Designing a Minibinder for Diaminopimelate Epimerase

The target is diaminopimelate epimerase from Leptotrichiaceae.

Target sequence: MRFTKYQGLGNDFLIVDEELDEKTIIFLCDRHFGVGADGVIIQEFKDNVPFMKFFNQDGSRAKMCGNGIRCYADYLYHKNLDYTTIDTLAGLKKVEKVGSEYKVFMGKAENLEIKDGYYNIFTGTNHLVIISNKGIEYLKEIGPKLQKKYDTNVNLVNVLDRENIDIYTYERGVGITLACGTGACASAYVANKLNLVDKNVNVHLLGGDLKIFLTDEGIYMQGSAKKVFEGEIK

Starting minibinder: RIRFPPDFFDDDDDDPDLILYLRFDNGTVATAFINAKTGEVSAELFTRGGVRREFLDLDDYDSFDELADDARRRFARR

A model of the two together, with the target as the first chain:
């Protein structure tokens, strides 16, 4: 079995072009007894459109991941497959190679609601945004409570200037993550609505940086995808 | 630490259980052959001057990412 390991901002994936059972997916993802990854992407094509068949570490299906789709786009590119769209369980995603990075159309932000200084918003999933210069220890304290209360992902956003924000994200069912693409989109959008940042925003996450472009048609997210190694299990 | 279960791999010969392909910036590729039973790693790179070899131990690394980085560093030294 051949595989390619990728990472996007510390979120890592094994990409394969053959079907795998749940047991094999769990094994491959195991960092101690297997190869190690946050998930597995199985390459598929439906009517000549690439489809990202994505699995979590536990072998369950997942709809989409912004780090994963950039990695999959780079995987396809290096197979001489230059696609502008990739299908997912969350629908078709527009993808563009920009130098060594990938720019993904994330859709429009929806349902912005303001409650008690918290900003609820949908950017492919639900996000709570908190503007604060407090650090990750504050998010560790309040994140689980707010996630449980609102059943959402929690983003702590420190605005540095009109082009730059730092974020920490407490993801629903996961906890603190190195990077969350939909969280970066939500954070930049809210900061812009508050007139704290411009429409092109560098978002600094624990795992690295994302560029967010706020446009009339919706939100674009641009970031890296890096191949770690290729491998073969005999 | 990396811990391949020996009973997961079909093995009783000299063939490697896992192979990693390690790409360099100049496009060359080193190959690391991993024995799950012993933890021995034999890596090789083909150059104009012949074959360069590096030997590593799986027990020295916390992840395959670490092993891959170290193998690349060793082959980058001339």
């Amino acid at each position: 079995m051949r595989f390619t390991k990728y990472q996007g901002l510390g979120n890592d994936f094994l990409i394969v072009d053959e079907e795998l059972d749940e047991k094999t997916i769990i094994f491959l993802c195991d960092r101690h007894f297997g190869v190690g990854a946050d998930g597995v992407i199985i390459q598929e094509f439906k009517d000549n459109v690439p489809f990202m068949k994505f699995f979590n570490q536990d072998g369950s299906r997942a709809k989409m991941c912004g780090n994963g789709i950039r990695c999959y786009a780079d995987y396809l590119y290096h197979k001489n497959l230059d696609y502008t769209t990739i299908d997912t369980l969350a629908g078709l995603k527009k993808v563009e190679k920009v130098g060594s990075e990938y720019k993904v159309f994330m859709g429009k932000a929806e349902n912005l609601e303001i409650k008690d200084g918290y900003y609820n918003i949908f950017t492919g999933t639900n996000h709570l945004v908190i503007i604060s210069n407090k650090g990750i220890e504050y998010l560790k304290e309040i994140g689980p409570k707010l996630q449980k209360k609102y059943d959402t992902n929690v983003n702590l956003v420190n605005v540095l200037d009109r082009e730059n924000i730092d974020i920490y994200t407490y993801e629903r069912g996961v906890g603190i993550t190195l990077a969350c693409g939909t969280g970066a989109c939500a954070s930049a959008y809210v900061a812009n609505k508050l007139n704290l940042v411009d429409k092109n925003v560098n978002v600094h996450l624990l795992g690295g940086d994302l560029k967010i472009f706020l446009t009339d048609e919706g939100i674009y997210m641009q970031g890296s995808a890096k191949k770690v190694f290729e491998g073969e299990i005999k | 630490r990396i811990r391949f279960p020996p009973d997961f791999f079909d093995d009783d010969d000299d063939d490697p259980d896992l192979i990693l392909y390690l790409r360099f910036d100049n496009g060359t590729v080193a190959t690391a052959f991993i024995n799950a039973k012993t933890g021995e790693v034999s890596a090789e790179l083909f150059t104009r001057g012949g074959v360069r070899r590096e030997f590593l131990d799986l027990d020295d690394y916390d992840s395959f990412d670490e092993l891959a980085d170290d193998a690349r560093r060793r082959f980058a030294r001339r």

All structures here are predicted, and the binding changes come from a computer model's assessment of those interfaces rather than from measurement.

Round 1 makes R72H in the binder's first helix, and the result is a predicted loss. Binder Arg72 donates a hydrogen bond to the backbone of Val228, in a target strand. Histidine can also donate hydrogen bonds, but it is shorter and less flexible, so it may be unable to reach. The model cannot place the variant on the target with confidence, which leaves this explanation tentative. The starting design remains the current lead.

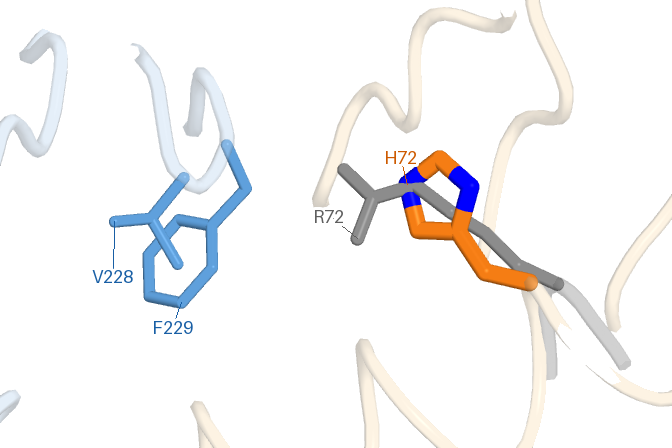
R72H is shown near Val228 and Phe229, with the old side chain in gray, the new one in orange and the target's residues in blue. In every panel, a dashed line is a polar contact in that particular model; some don't hold up in repeat predictions, and the text doesn't count them.

Round 2 makes T28S in the binder's second strand, and predicted binding stays about the same. Neither threonine nor serine keeps up a contact with the target from here. The substitution removes a methyl group away from the interface, which probably explains why it matters so little. It is not kept.

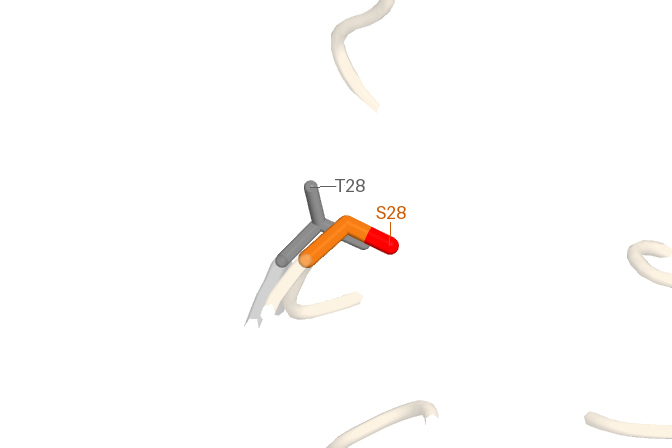
T28S is shown in close-up, with no target residue near enough to be drawn.

Round 3 makes F64M in the first helix, and the variant is predicted to bind better. Binder Phe64 rests against the target's Val35 and Phe229, while methionine keeps only the contact with Phe229. A flexible hydrophobic chain may settle against that aromatic ring more comfortably than a second rigid ring does, although the contacts alone do not account for the gain. The design with Met64 becomes the current lead.

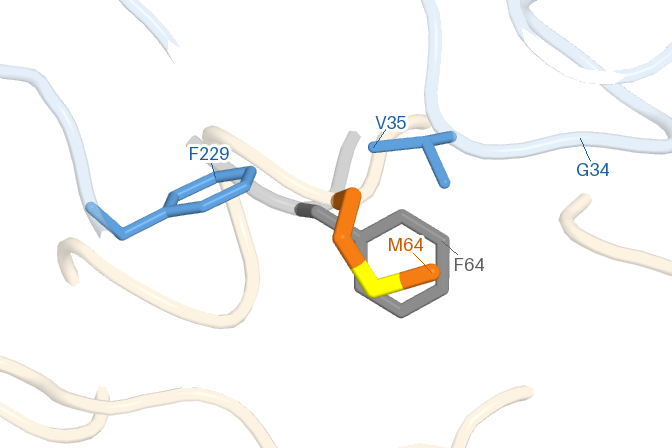
F64M is shown with the target's Gly34, Val35 and Phe229.

Round 4 makes Y21R in the binder's first strand, giving a large predicted loss. Binder Tyr21 pairs with the target's Glu230 through the backbone, lies against Glu230 and Gly231, and forms a hydrogen bond to Glu232. Arginine preserves only the backbone pairing. A positive charge might look attractive beside these glutamates, but no salt bridge appears. Glycine has no side chain and leaves a flat patch of strand exposed, and the tyrosine ring seems to cover it in a way that arginine cannot. Tyr21 stays.

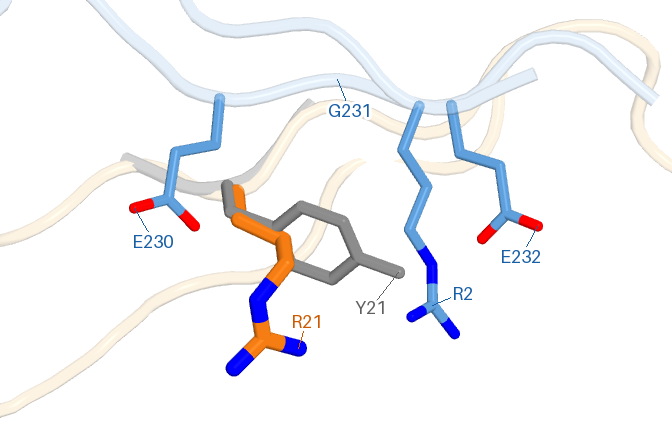
Y21R is shown with the target's Arg2, Glu230, Gly231 and Glu232.

Round 5 makes F4L in the loop at the binder's N-terminus, for a predicted gain. In the current lead, binder Phe4 touches Phe27 in a target helix and Gly34 in a target loop. Leucine stays against Gly34 and gives up Phe27, which the binder's Phe9 now reaches. The smaller side chain may leave room for the binder loop to arrange itself more favorably around that target ring. Leu4 is carried forward alongside Met64.

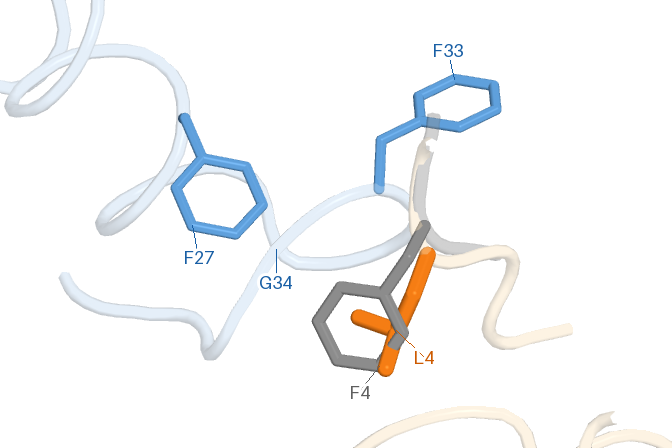
F4L is shown with the target's Phe27, Phe33 and Gly34.

Round 6 makes R1K at the binder's N-terminus, with no appreciable change in predicted binding. Arginine and lysine each only graze the target's His32. Both are long and positively charged, and so light a contact probably offers little to distinguish them. The current lead keeps Arg1.

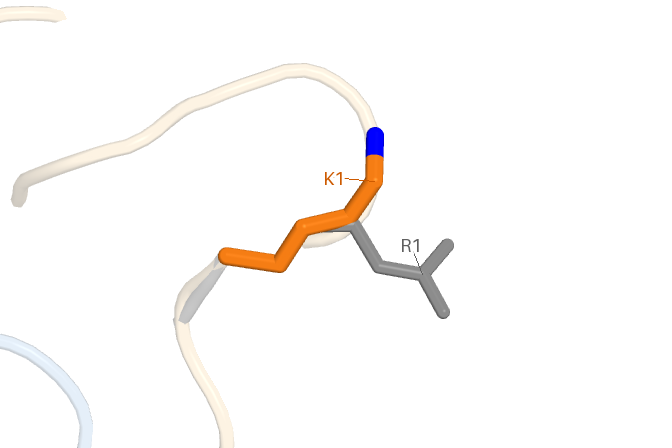
R1K is shown in close-up, without any target residue in drawing range.

Round 7 makes Y21H in the first strand, and this variant is predicted to bind worse. Histidine retains much of what binder Tyr21 does: the backbone pairing with the target's Glu230, the packing against that residue and the hydrogen bond to Glu232. It no longer covers the target's Gly231, however, and the binder's Leu18 loses touch with the target's Ile233. The loss is milder than with arginine, which suggests that a small polar ring does part of the job and the larger tyrosine ring does it more fully. The substitution is discarded.

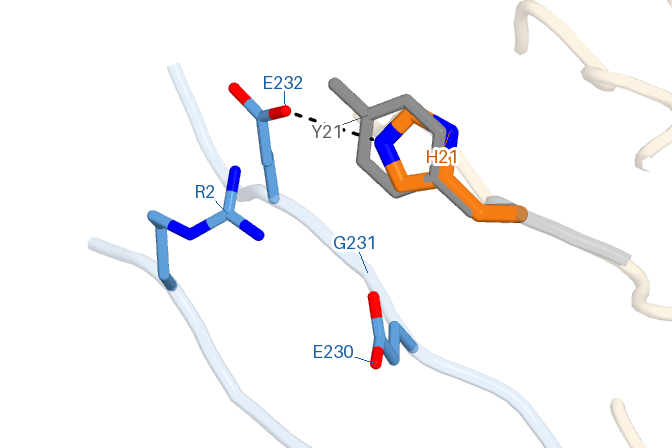
Y21H is shown with the target's Arg2, Glu230, Gly231 and Glu232.

Round 8 makes I19T in the same binder strand, and the outcome is a predicted loss. Both isoleucine and threonine pair with the target's Glu232 through the backbone, and both are beta-branched residues that suit a strand. The variant even gains a salt bridge between the binder's Asp15 and the target's Lys234. These contacts do not explain the loss, and Ile19 is retained.

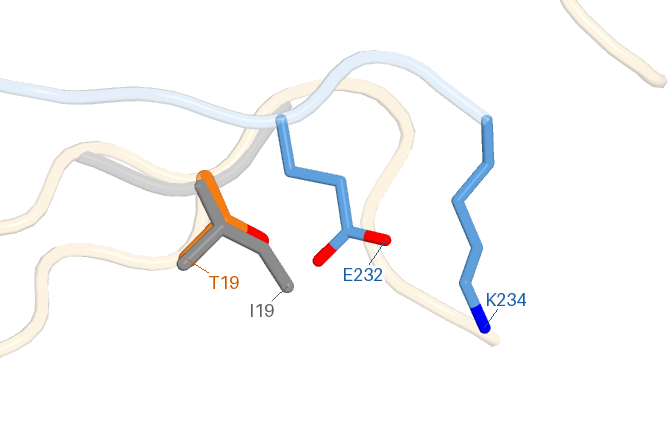
I19T is shown with the target's Glu232 and Lys234.

Round 9 makes L20N, also in the first strand, and the design is predicted to bind far worse. Binder Leu20 sits against the target's Phe229, as does Met64 from the binder's helix. With asparagine, the model finds no dependable arrangement of the complex. The likely problem is a polar amide in a hydrophobic cluster, where it would give up water without finding hydrogen-bonding partners. Asparagine is also a poorer strand former, so the binder's own structure may suffer. Leu20 stays.

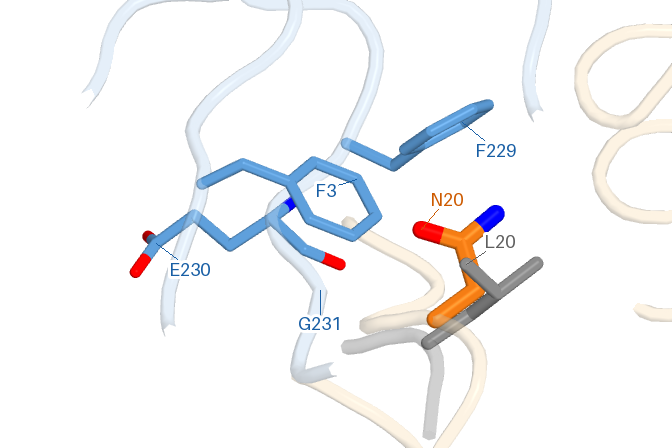
L20N is shown laid onto the earlier design's pose, with the target's Phe3, Phe229, Glu230 and Gly231.

Round 10 makes L18E near the beginning of that strand, producing a large predicted loss. Binder Leu18 nestles against the target's Phe3 and Ile233, both hydrophobic. The glutamate variant cannot be positioned reliably, so its contacts are unknown. Burying a carboxylate against nonpolar side chains is generally costly, and that is a reasonable inference here. The current lead is unchanged.

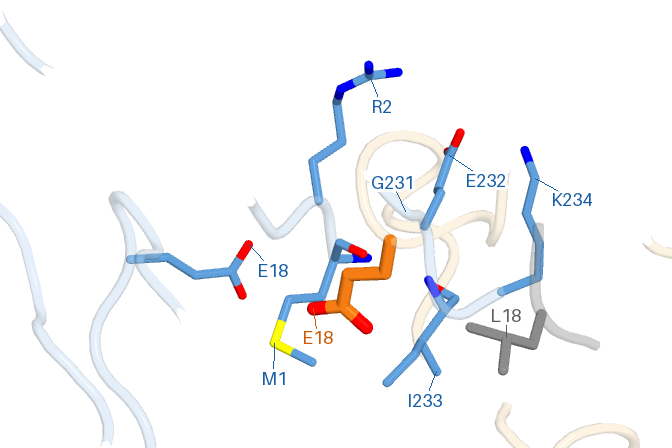
L18E is shown overlaid on the earlier design's pose, with target residues including Arg2, Gly231, Glu232, Ile233 and Lys234.

Round 11 makes L22Y further along the first strand, and predicted binding is much worse. Binder Leu22 only brushes the target's Phe229, and tyrosine only brushes Val228. The more telling changes lie elsewhere: binder Leu4 leaves the target's Gly34, and binder Met64 leaves Phe229. A new contact between binder Phe8 and target Thr24 comes with these losses. The bulky ring may disturb the binder's internal packing and shift its other side chains, so a residue with little direct contact can still matter a great deal. Leu22 is kept.

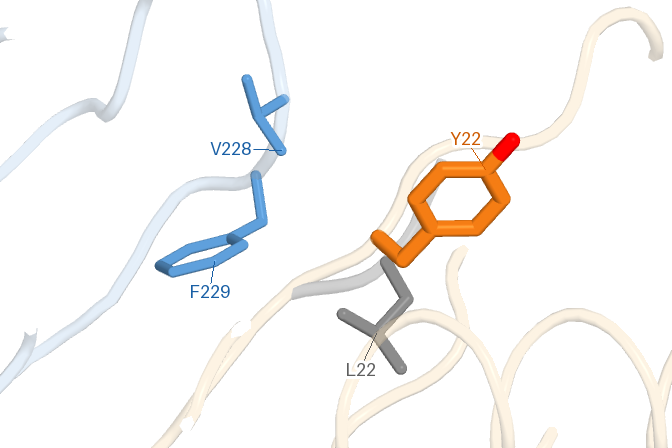
L22Y is shown with the target's Val228 and Phe229.

Round 12 makes D65Y in the first helix, which brings a predicted loss. Binder Asp65 forms a salt bridge with the target's Lys5, but also sits near the like charge of the target's Asp12. Tyrosine removes both the attraction and the repulsion, and leans on the target's Val228 instead. Binder Phe8 also gains contact with target Thr24, and binder Leu20 with target Phe3. The salt bridge appears to be worth more than the added packing and the relief from repulsion together. Asp65 remains.

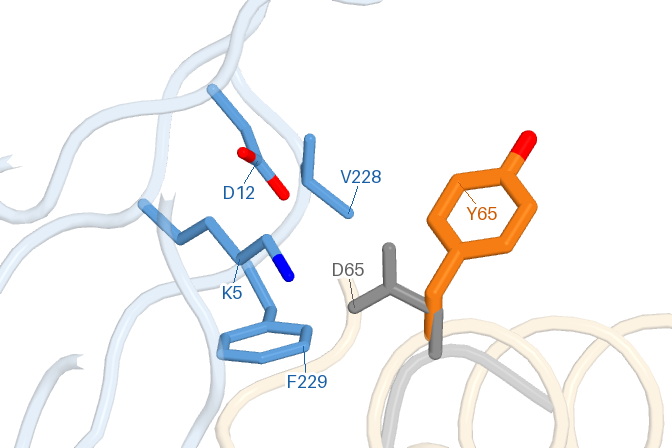
D65Y is shown with the target's Lys5, Asp12, Val228 and Phe229.

Round 13 makes R72T in the same helix, and the variant is predicted to bind worse. The hydrogen bond from binder Arg72 to the backbone of the target's Val228 disappears, and threonine makes no lasting contact in its place. Binder Met64 also loses the target's Phe229, while binder Phe8 picks up the target's Thr24. Together with the histidine result, this suggests that the position needs a long hydrogen-bond donor to span the gap. The current lead keeps Arg72.

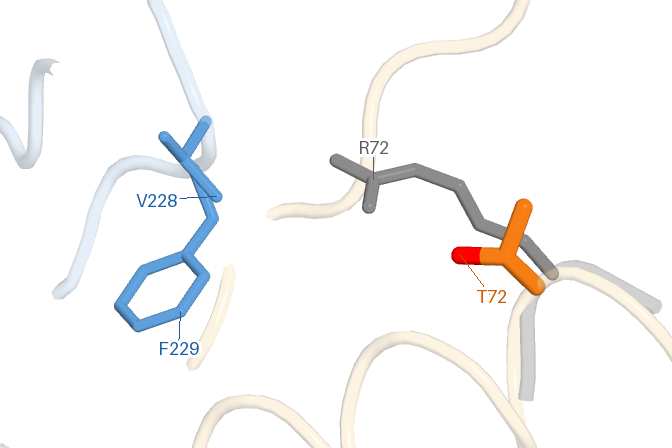
R72T is shown with the target's Val228 and Phe229.

Round 14 makes P5N in the N-terminal loop, yielding a predicted gain. Binder Pro5 lies against the target's Phe27 and Phe33. Asparagine keeps the contact with Phe27 and trades the packing against Phe33 for a backbone-to-backbone hydrogen bond with it. Proline has no backbone NH to donate, and its ring restricts the shape of the chain, so the benefit plausibly comes from freeing the backbone more than from the asparagine side chain. The gain comes even though binder Leu18 loses contact with the target's Ile233. Asn5 joins Leu4 and Met64 in the current lead.

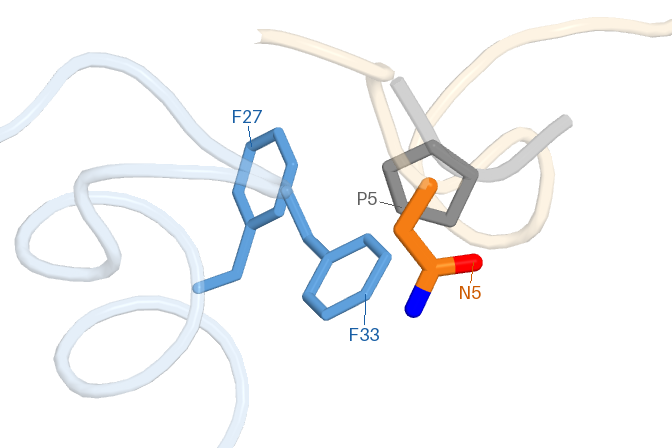
P5N is shown with the target's Phe27 and Phe33.

Round 15 makes I19T, now in the design carrying Asn5, and predicted binding is essentially unchanged. The backbone pairing with the target's Glu232 persists, and binder Tyr21 gains a contact with the target's Arg2. The same substitution gave a predicted loss in round 8, and the contacts do not make clear why the outcomes differ. Its effect may depend on the rest of the design, but it helps in neither case and is not adopted.

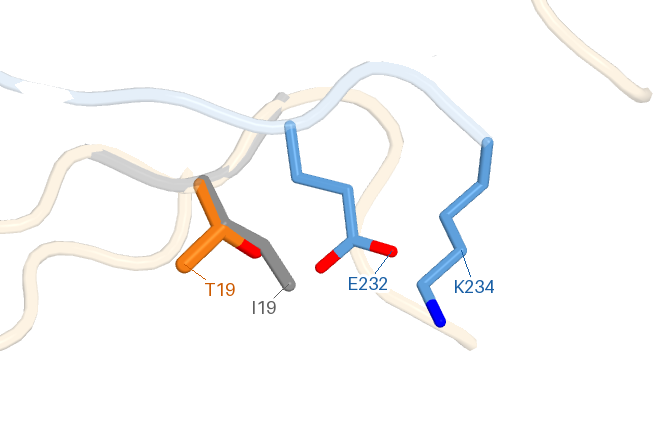
I19T is shown in the Asn5 design with the target's Glu232 and Lys234.

The best design overall comes from round 14 and carries F4L+P5N+F64M. It is predicted to bind far better than the starting design, and the model is confident in its interface.

Final minibinder: RIRLNPDFFDDDDDDPDLILYLRFDNGTVATAFINAKTGEVSAELFTRGGVRREFLDLDDYDSMDELADDARRRFARR

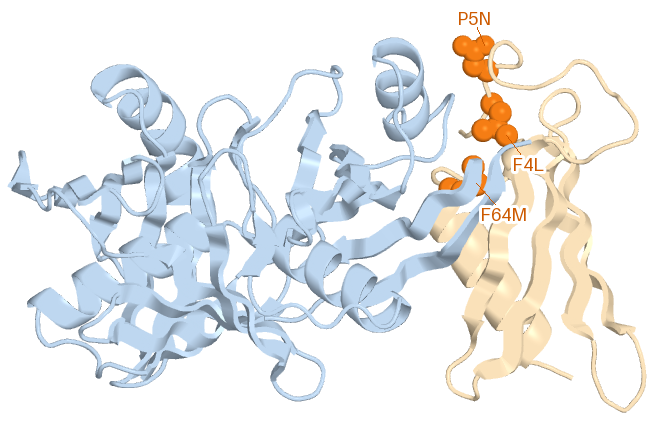
The whole final complex is shown with the target in pale blue, the binder in pale orange and the side chains that differ from the start as orange spheres.

For this target, the predictions favor a binder strand that pairs with the target's C-terminal segment, with binder Asp17, Ile19 and Tyr21 making backbone hydrogen bonds to the target's Lys234, Glu232 and Glu230. Along that strand, binder positions 18 and 20 favor hydrophobic side chains such as leucine, facing the target's Phe3 and Phe229. Position 21 favors tyrosine, which covers the target's Gly231 and hydrogen bonds to Glu232.

From the binder's helix, the predictions favor a flexible hydrophobic residue at position 64, joining binder Ala68 against the target's Phe229. They also favor an acidic residue at position 65 for the target's Lys5, and a long donor such as arginine at position 72 for the backbone of the target's Val228. In the binder's N-terminal loop, they favor leucine over phenylalanine at position 4 and a residue at position 5 whose backbone can bond to the target's Phe33, with binder Phe8 and Phe9 against the target's Phe27.

The substitutions to avoid, according to the predictions, are charged or polar side chains at binder positions 18 and 20, a bulky ring at 22, arginine or histidine at 21, loss of the acid at 65 and shorter side chains at 72. Threonine offers no predicted advantage at position 19, and the conservative substitutions at positions 1 and 28 make little predicted difference.